Nanobody mutants against a bacterial KTSC domain-containing protein

Target, a bacterial KTSC domain-containing protein: MEMIPVNSSNLAAIGYDPDSAVLYIEFKDGSAYEYFDVPQHEYDGLMAADSHGTYAHQNIYKRYRQNKIR

Starting nanobody binder, numbered sequentially along the chain: EVQLVESGGGLVQPGGSLRLSCAASGFTFSHYVMSWVRQAPGKGLEWIGRIFSAGNTEYNPSLQSLVTISRDNSKNTLYLQMNSLRAEDTATYYCARTKTFRIGDFDYWGQGTTVTVSS

Folding the sequences together gives this model.
């Protein structure tokens, strides 16, 4: 899947696989996470947000099951 | 069309070093996590490591001291530096485009370049 670079204090890049509904986030500290069962409209909202970091904190991190990749 | 072409393989003496290259085309290279994988003759595939789109790397722990993965996004090229080569490092080396962050989940592969470590 393609990782889209974003302008954020904490996030480096965001990717989404619509077939599996998995959201991928690379963080500037070098960590990476996947978030499961994320619907397309949530990804669209994240990418359109004024602050990707604020949106993710409010809507992503506590709502969806996650796995730390690195 | 996505293409990955490895090069730089050949015969090298034990203890030697070699740098492999993978030329990428047909996609936005800088937006993808890329991996190196190898297959020794008669063996299964062995994941070497990957480099994330932001440039961070992750390695197979058994190979971490022997290999370095880098990328040059301006040239659409992935690199594998190998040092202190041993006979057991004889293999075909592949670059692969990562489909998901799960190890072994790739959507495109190169044809491979063969490295032979022999006296």
């Amino acid at each position: 899947m393609e990782m889209i670079p974003v302008n954020s204090s904490n996030l480096a890049a965001i990717g989404y696989d619509p077939d599996s509904a998995v959201l991928y986030i690379e963080f500037k500290d070098g960590s990476a996470y996947e978030y499961f069962d994320v619907p397309q409209h949530e990804y669209d909202g994240l990418m359109a947000a004024d602050s990707h970091g604020t949106y993710a904190h409010q809507n992503i991190y506590k709502r969806y099951r996650q796995n730390k990749i690195r | 069309e996505v293409q990955l072409v490895e090069s730089g393989g050949g015969l090298v003496q034990p203890g030697g070093s070699l740098r492999l290259s993978c030329a990428a085309s047909g996609f936005t290279f800088s937006h993808y996590v890329m991996s190196w994988v190898r297959q020794a003759p008669g063996k299964g595939l062995e994941w070497i490591g990957r480099i994330f789109s932001a440039g961070n790397t992750e390695y197979n722990p058994s190979l971490q001291s022997l290999v370095t993965i880098s990328r040059d996004n301006s040239k659409n090229t992935l690199y594998l530096q190998m040092n202190s080569l041993r006979a057991e490092d004889t293999a075909t080396y592949y670059c692969a485009r990562t489909k998901t962050f799960r190890i072994g989940d790739f959507d495109y592969w190169g044809q491979g370049t063969t490295v032979t470590v022999s006296s």

None of these binders has been made or tested, so every structure and binding effect here is a computed prediction.

1. Q: Would you expect S to V at position 53, in CDR2, to loosen this binder's hold on the target? A: No, the predicted hold tightens. S53 lies against target M3 and hydrogen-bonds to target E26 through both side chain and backbone. Valine gives up the side-chain bond, keeps the other contacts and also reaches target A13. Nonpolar packing seems to be worth more here than the hydroxyl's bond. V53 is carried forward in the running best.

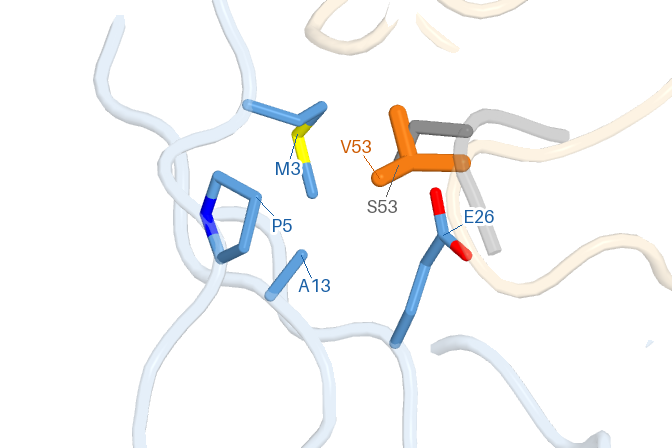
S to V at position 53, with the old side chain gray, the new one orange, and target M3, P5, A13 and E26 blue. In every panel, a dashed line is a polar contact in that particular model; the text follows the consensus of the predictions, so the two can differ.

2. Q: What does H to E at position 31, in CDR1, do to the binder's affinity? A: It lowers predicted affinity sharply. H31 hydrogen-bonds to target E2, rests against E2 and P5, and pairs its backbone with that of target M3. The mutant cannot be placed reliably on the target, so its contacts are unknown, but a negative charge beside E2 would plausibly be repelled.

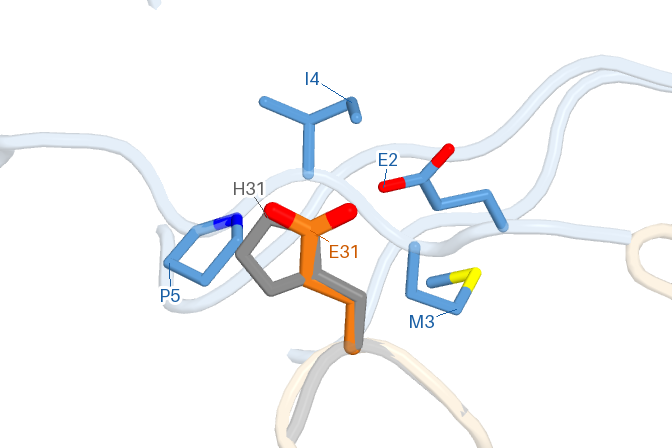
H to E at position 31, laid onto the earlier design's pose, with target E2, M3, I4 and P5.

3. Q: In the computational model, does K to Y at position 99, in CDR3, tighten or loosen the complex? A: It loosens the modelled complex greatly. K99 makes a backbone-to-backbone hydrogen bond with target M1, which tyrosine could in principle also make, yet no dependable bound arrangement emerges. That contact alone does not explain the loss.

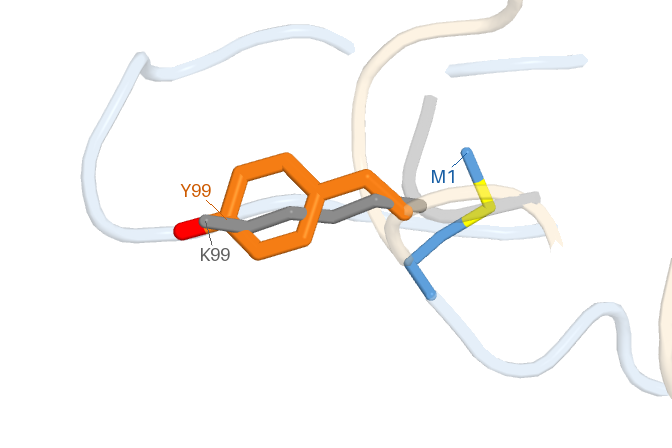
K to Y at position 99, laid onto the earlier design's pose, with target M1.

4. Q: Should F to H at position 52, in CDR2, be considered a gain-of-binding mutation? A: No, it is predicted to lose a great deal of binding. F52 sits against target E26 and R70, whereas the mutant's position on the target is uncertain. Histidine keeps a ring, but a smaller, more polar one, which may cover the carbon stems of those side chains poorly.

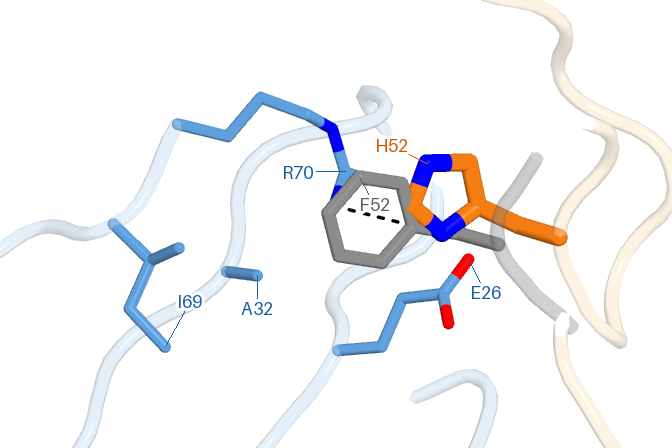
F to H at position 52, with target E26, A32, I69 and R70.

5. Q: Would the binder bind better or worse after F to I at position 101, in CDR3? A: Much worse, the model predicts. F101 touches target M1, M3, Y24, A32 and I69, and isoleucine retains only Y24 and I69. A new salt bridge from binder R102 to target E34 does not make up the difference. Spanning this nonpolar patch appears to take the breadth of a ring.

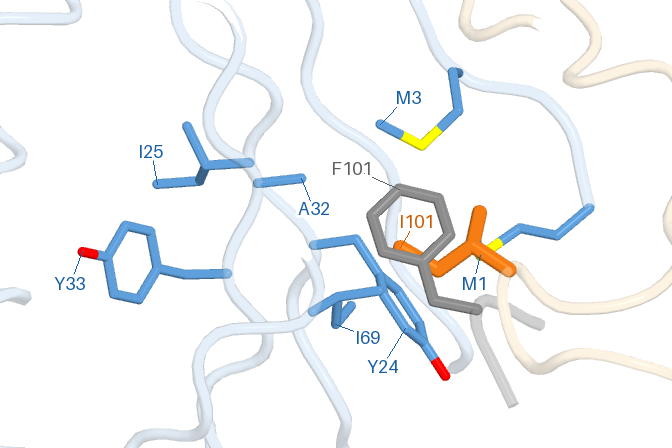
F to I at position 101, with target M1, M3, Y24, I25, A32, Y33 and I69.

6. Q: Would you expect E to D at position 58, in CDR2, to loosen the binder's hold? A: No, it tightens the computed hold. E58 only grazes target R70, while D58 settles against it and forms a salt bridge. Both carry the same charge, so the gain probably comes from the shorter side chain placing its carboxylate better. D58 joins V53 in the running best.

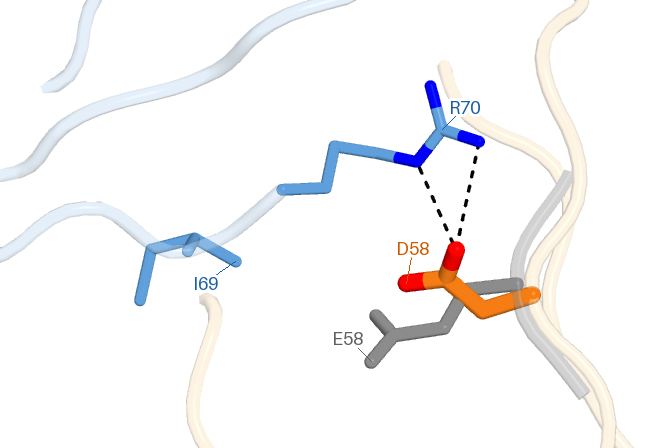
E to D at position 58, with target I69 and R70.

7. Q: What does Y to D at position 32, in CDR1, do to affinity for the target? A: Predicted affinity falls steeply. Y32 lies against target M1 and E2, and with aspartate the model finds no convincing way to seat the binder. Losing the ring's packing surface and bringing an acid close to E2 could both contribute.

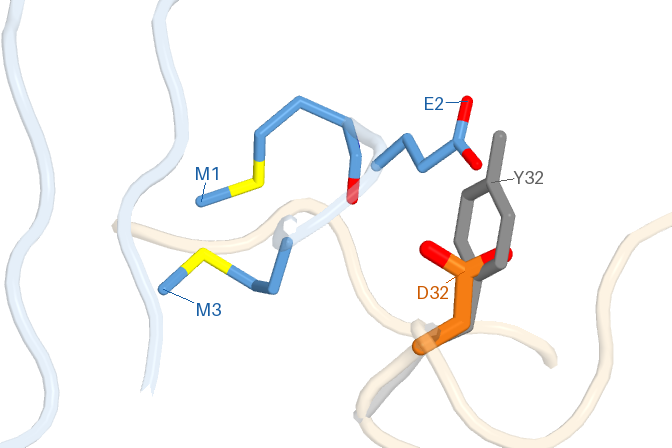
Y to D at position 32, laid onto the earlier design's pose, with target M1, E2 and M3.

8. Q: In the model, does T to Y at position 57, in CDR2, tighten or loosen the complex? A: It loosens the modelled complex. Threonine and tyrosine both hydrogen-bond to target R70 through the backbone, and the large ring adds no contact. The contacts leave the decline unexplained, and T57 stays.

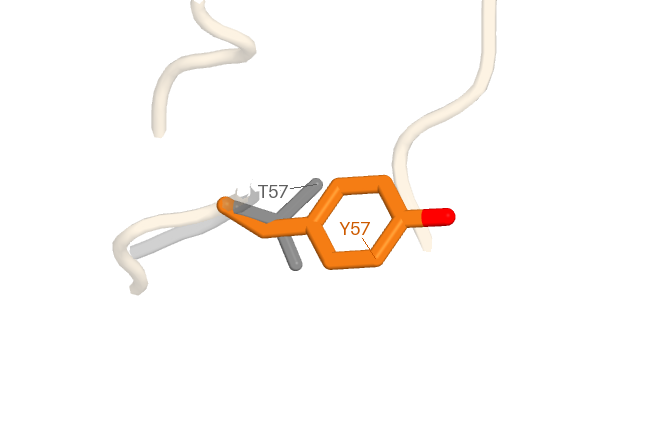
T to Y at position 57, with no target residue close enough to be drawn.

9. Q: Should T to Q at position 100, in CDR3, count as a gain-of-binding mutation? A: No, it loses binding in the prediction. T100 nestles against target Y24. Glutamine trades that packing for hydrogen bonds to target D17 and Y24, and binder T98 gains a backbone bond to target M1. Polar groups must shed water to form such bonds, so these may repay less than threonine's compact fit.

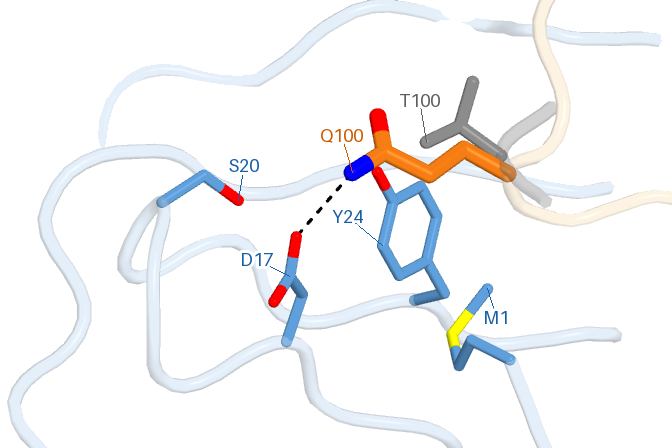
T to Q at position 100, with target M1, D17, S20 and Y24.

10. Q: Would the binder bind better or worse after Y to H at position 32? A: Neither, predicted binding is similar. Histidine keeps tyrosine's contact with target E2 and replaces the packing against target M1 with a hydrogen bond to its backbone. Set beside the aspartate mutant, this suggests that another ring can stand in here. The running best keeps Y32.

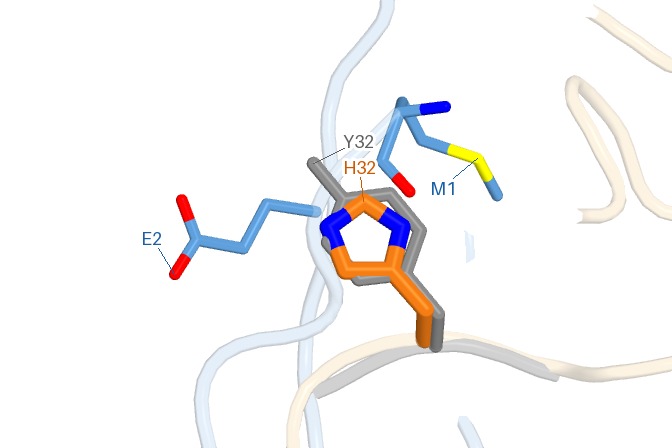
Y to H at position 32, with target M1 and E2.

11. Q: Would you expect V to H at position 53 to loosen the binder's hold? A: Yes, the predicted hold loosens greatly. Histidine touches target A13 and hydrogen-bonds to target E26, but gives up valine's packing against target M3. Binder A54 also loses its backbone bond to E26, and binder T100 its contact with target Y24. The ring may be too bulky for this spot, displacing other parts of the interface.

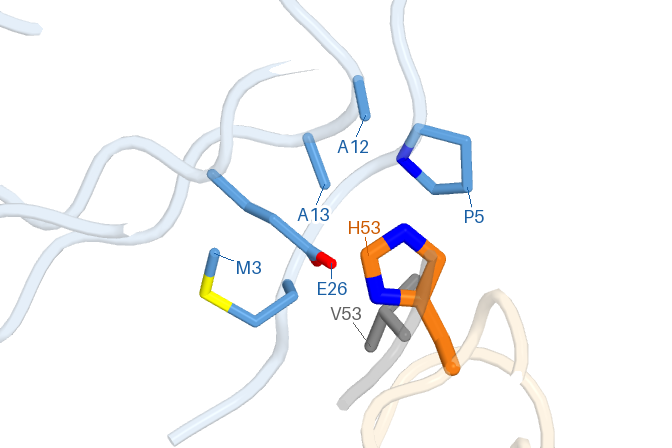
V to H at position 53, with target M3, P5, A12, A13 and E26.

12. Q: What does T to N at position 98, in CDR3, do to the binder's affinity? A: It raises predicted affinity. Both threonine and asparagine merely brush target M1, so direct contacts do not account for the gain. An effect on the shape of the loop is possible, though only a conjecture. N98 enters the running best alongside V53 and D58.

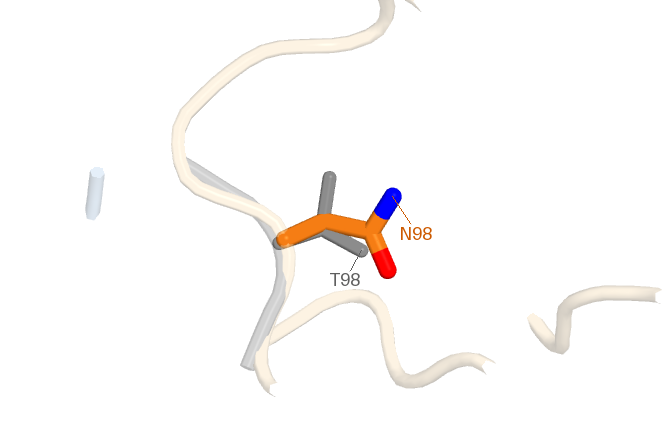
T to N at position 98, with no target residue near enough to be drawn.

13. Q: In the model, does T to M at position 100 tighten or loosen the complex? A: The modelled complex becomes much looser. Threonine's packing against target Y24 gives way to glancing contacts with target D17, S20 and Y24. Binder F52 picks up target I69 and binder N98 gains a backbone bond to target M1, but binder F101 loses target A32. As with glutamine, a longer side chain seems unable to reproduce threonine's fit.

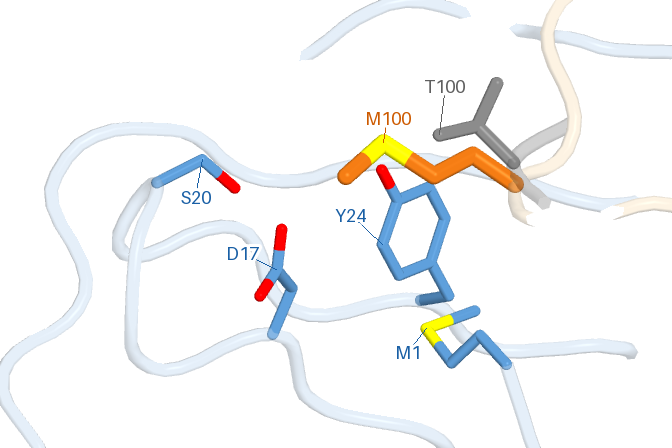
T to M at position 100, with target M1, D17, S20 and Y24.

14. Q: Should H to T at position 31 be considered a gain-of-binding mutation? A: No, it is computed to lose binding. Threonine preserves histidine's hydrogen bond to target E2, its packing against E2 and P5, and its backbone pairing with target M3. Elsewhere, binder V53 loses touch with target A13. Perhaps histidine helps seat the neighbouring loop, since the contacts at position 31 itself offer no explanation.

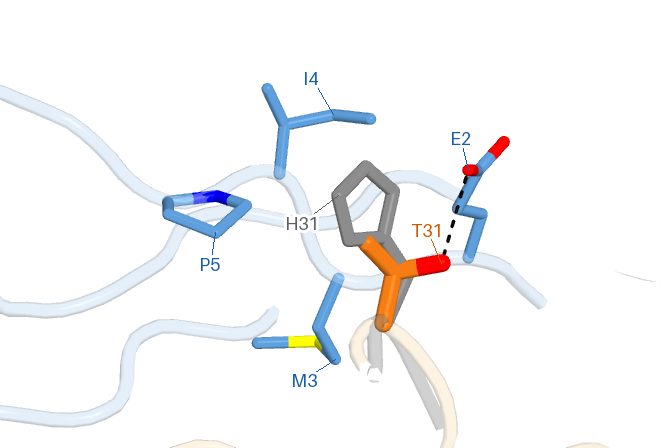
H to T at position 31, with target E2, M3, I4 and P5.

15. Q: Would the binder bind better or worse after R to L at position 50, in CDR2? A: Far worse, according to the prediction. R50 only skims target I69, and leucine makes no lasting target contact. Binder N56 comes away from target R70, while binder F52 now meets target A32 and binder F101 meets target E26. These shifts suggest that R50 matters indirectly, by positioning the residues around it.

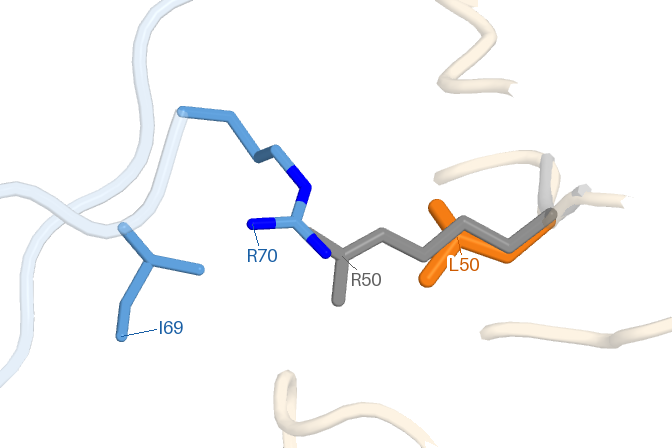
R to L at position 50, with target I69 and R70.

16. Q: Would you expect F to K at position 101 to loosen the binder's hold? A: Yes, the modelled hold is far weaker. Lysine still lies against target M3, Y24 and I69 and adds a salt bridge to target E26, while binder N98 gains a backbone bond to target M1. However, the ring's contacts with target M1 and A32 vanish, as they do with isoleucine. A charge pair apparently cannot replace broad coverage of this nonpolar patch.

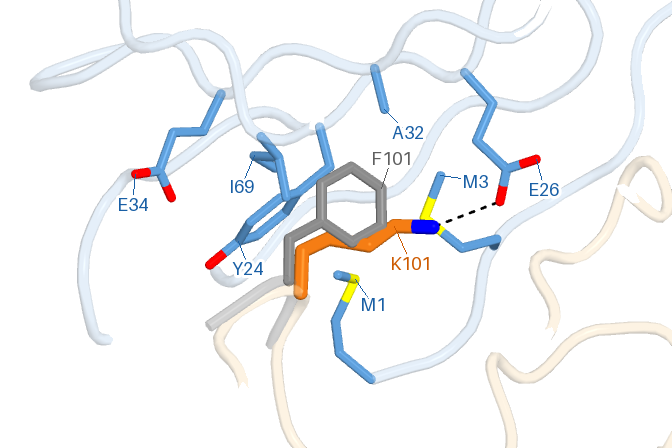
F to K at position 101, with target M1, M3, Y24, E26, A32, E34 and I69.

17. Q: What does F to L at position 52 do to affinity for the target? A: It lowers computed affinity greatly. Leucine touches target E26 and R70, as phenylalanine does, but binder F101 loses target A32, and binder R50 ends up near the equally positive target R70. Together with the histidine mutant, this suggests that the full phenyl ring is needed to keep this part of the interface in place.

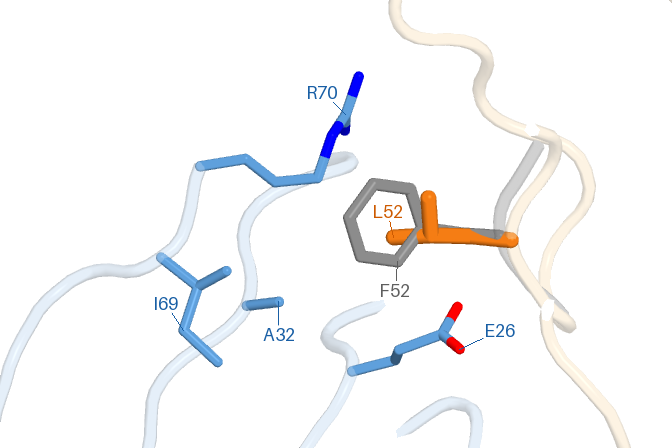
F to L at position 52, with target E26, A32, I69 and R70.

18. Q: In the model, does Y to F at position 32 tighten or loosen the complex? A: Neither, the modelled complex is about as tight as before. Phenylalanine rests against target M1 and E2 just as tyrosine does. The hydroxyl therefore looks dispensable, and a ring is the feature that the tolerated residues share and aspartate lacks. Y32 stays in the running best.

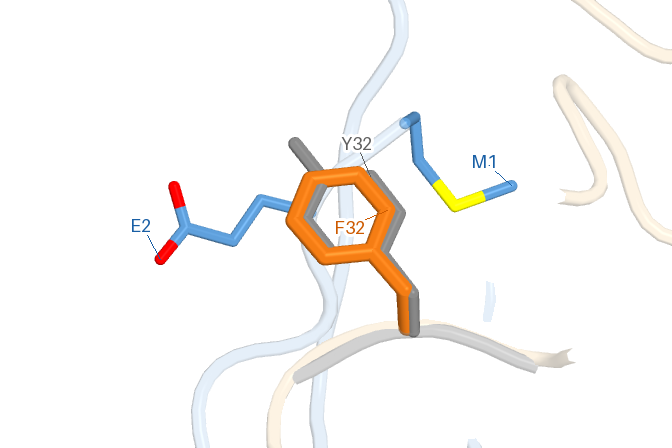
Y to F at position 32, with target M1 and E2.

19. Q: With D58 and N98 now in the binder, should H to E at position 31 be considered a gain-of-binding mutation? A: No, the predicted loss is again large. H31 engages target E2, M3 and P5, whereas the glutamate mutant once more has no trustworthy placement. The mutations in the other loops do not rescue it, consistent with repulsion from target E2.

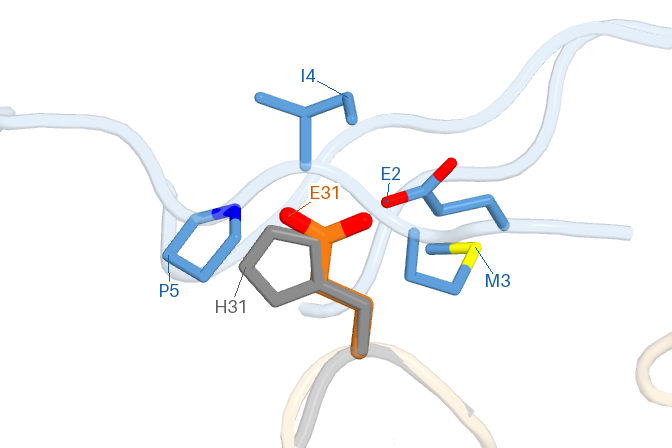
H to E at position 31, overlaid on the earlier design's pose, with target E2, M3, I4 and P5.

The overall best design combines S to V at position 53, E to D at position 58 and T to N at position 98. It is predicted to bind far better than the starting nanobody, and its interface is modelled with confidence.

Its sequence: EVQLVESGGGLVQPGGSLRLSCAASGFTFSHYVMSWVRQAPGKGLEWIGRIFVAGNTDYNPSLQSLVTISRDNSKNTLYLQMNSLRAEDTATYYCARNKTFRIGDFDYWGQGTTVTVSS

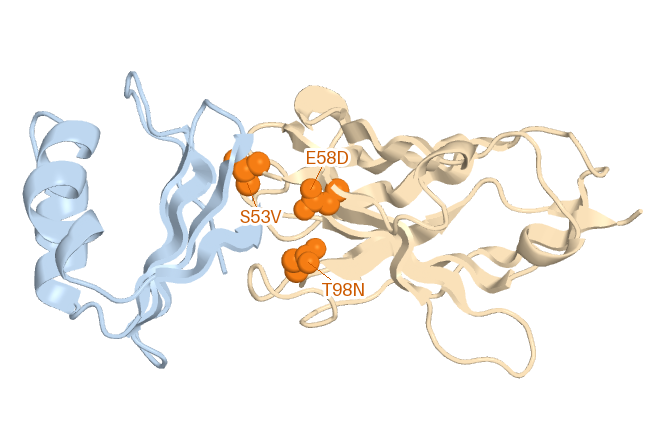
The whole final complex, with the target pale blue, the binder pale orange and the side chains that differ from the start as orange spheres.

What, then, does this target want from a binder? The predictions favor phenylalanine at binder position 101, spanning target M1, M3, Y24, A32 and I69, and at position 52, against target E26 and R70. They favor compact side chains nearby: valine at 53 against target M3 and A13, and threonine at 100 against target Y24. Aspartate at 58 supplies a salt bridge to target R70. Along the target's N-terminal loop, they favor histidine at binder position 31 and a ring at 32, whether Y, F or H. Backbone hydrogen bonds complete the interface, joining binder H31 and K99 to that loop, binder V53 and A54 to target E26, and binder T57 to target R70. Binder R50 and N98 are also favored, despite little direct contact.

The predictions disfavor acids at binder positions 31 and 32, threonine at 31, histidine at 53, longer side chains at 100, tyrosine at 57 or 99, leucine at 50, and every replacement tried for F52 or F101. In these models, a new hydrogen bond or salt bridge is no gain when it comes at the cost of close packing.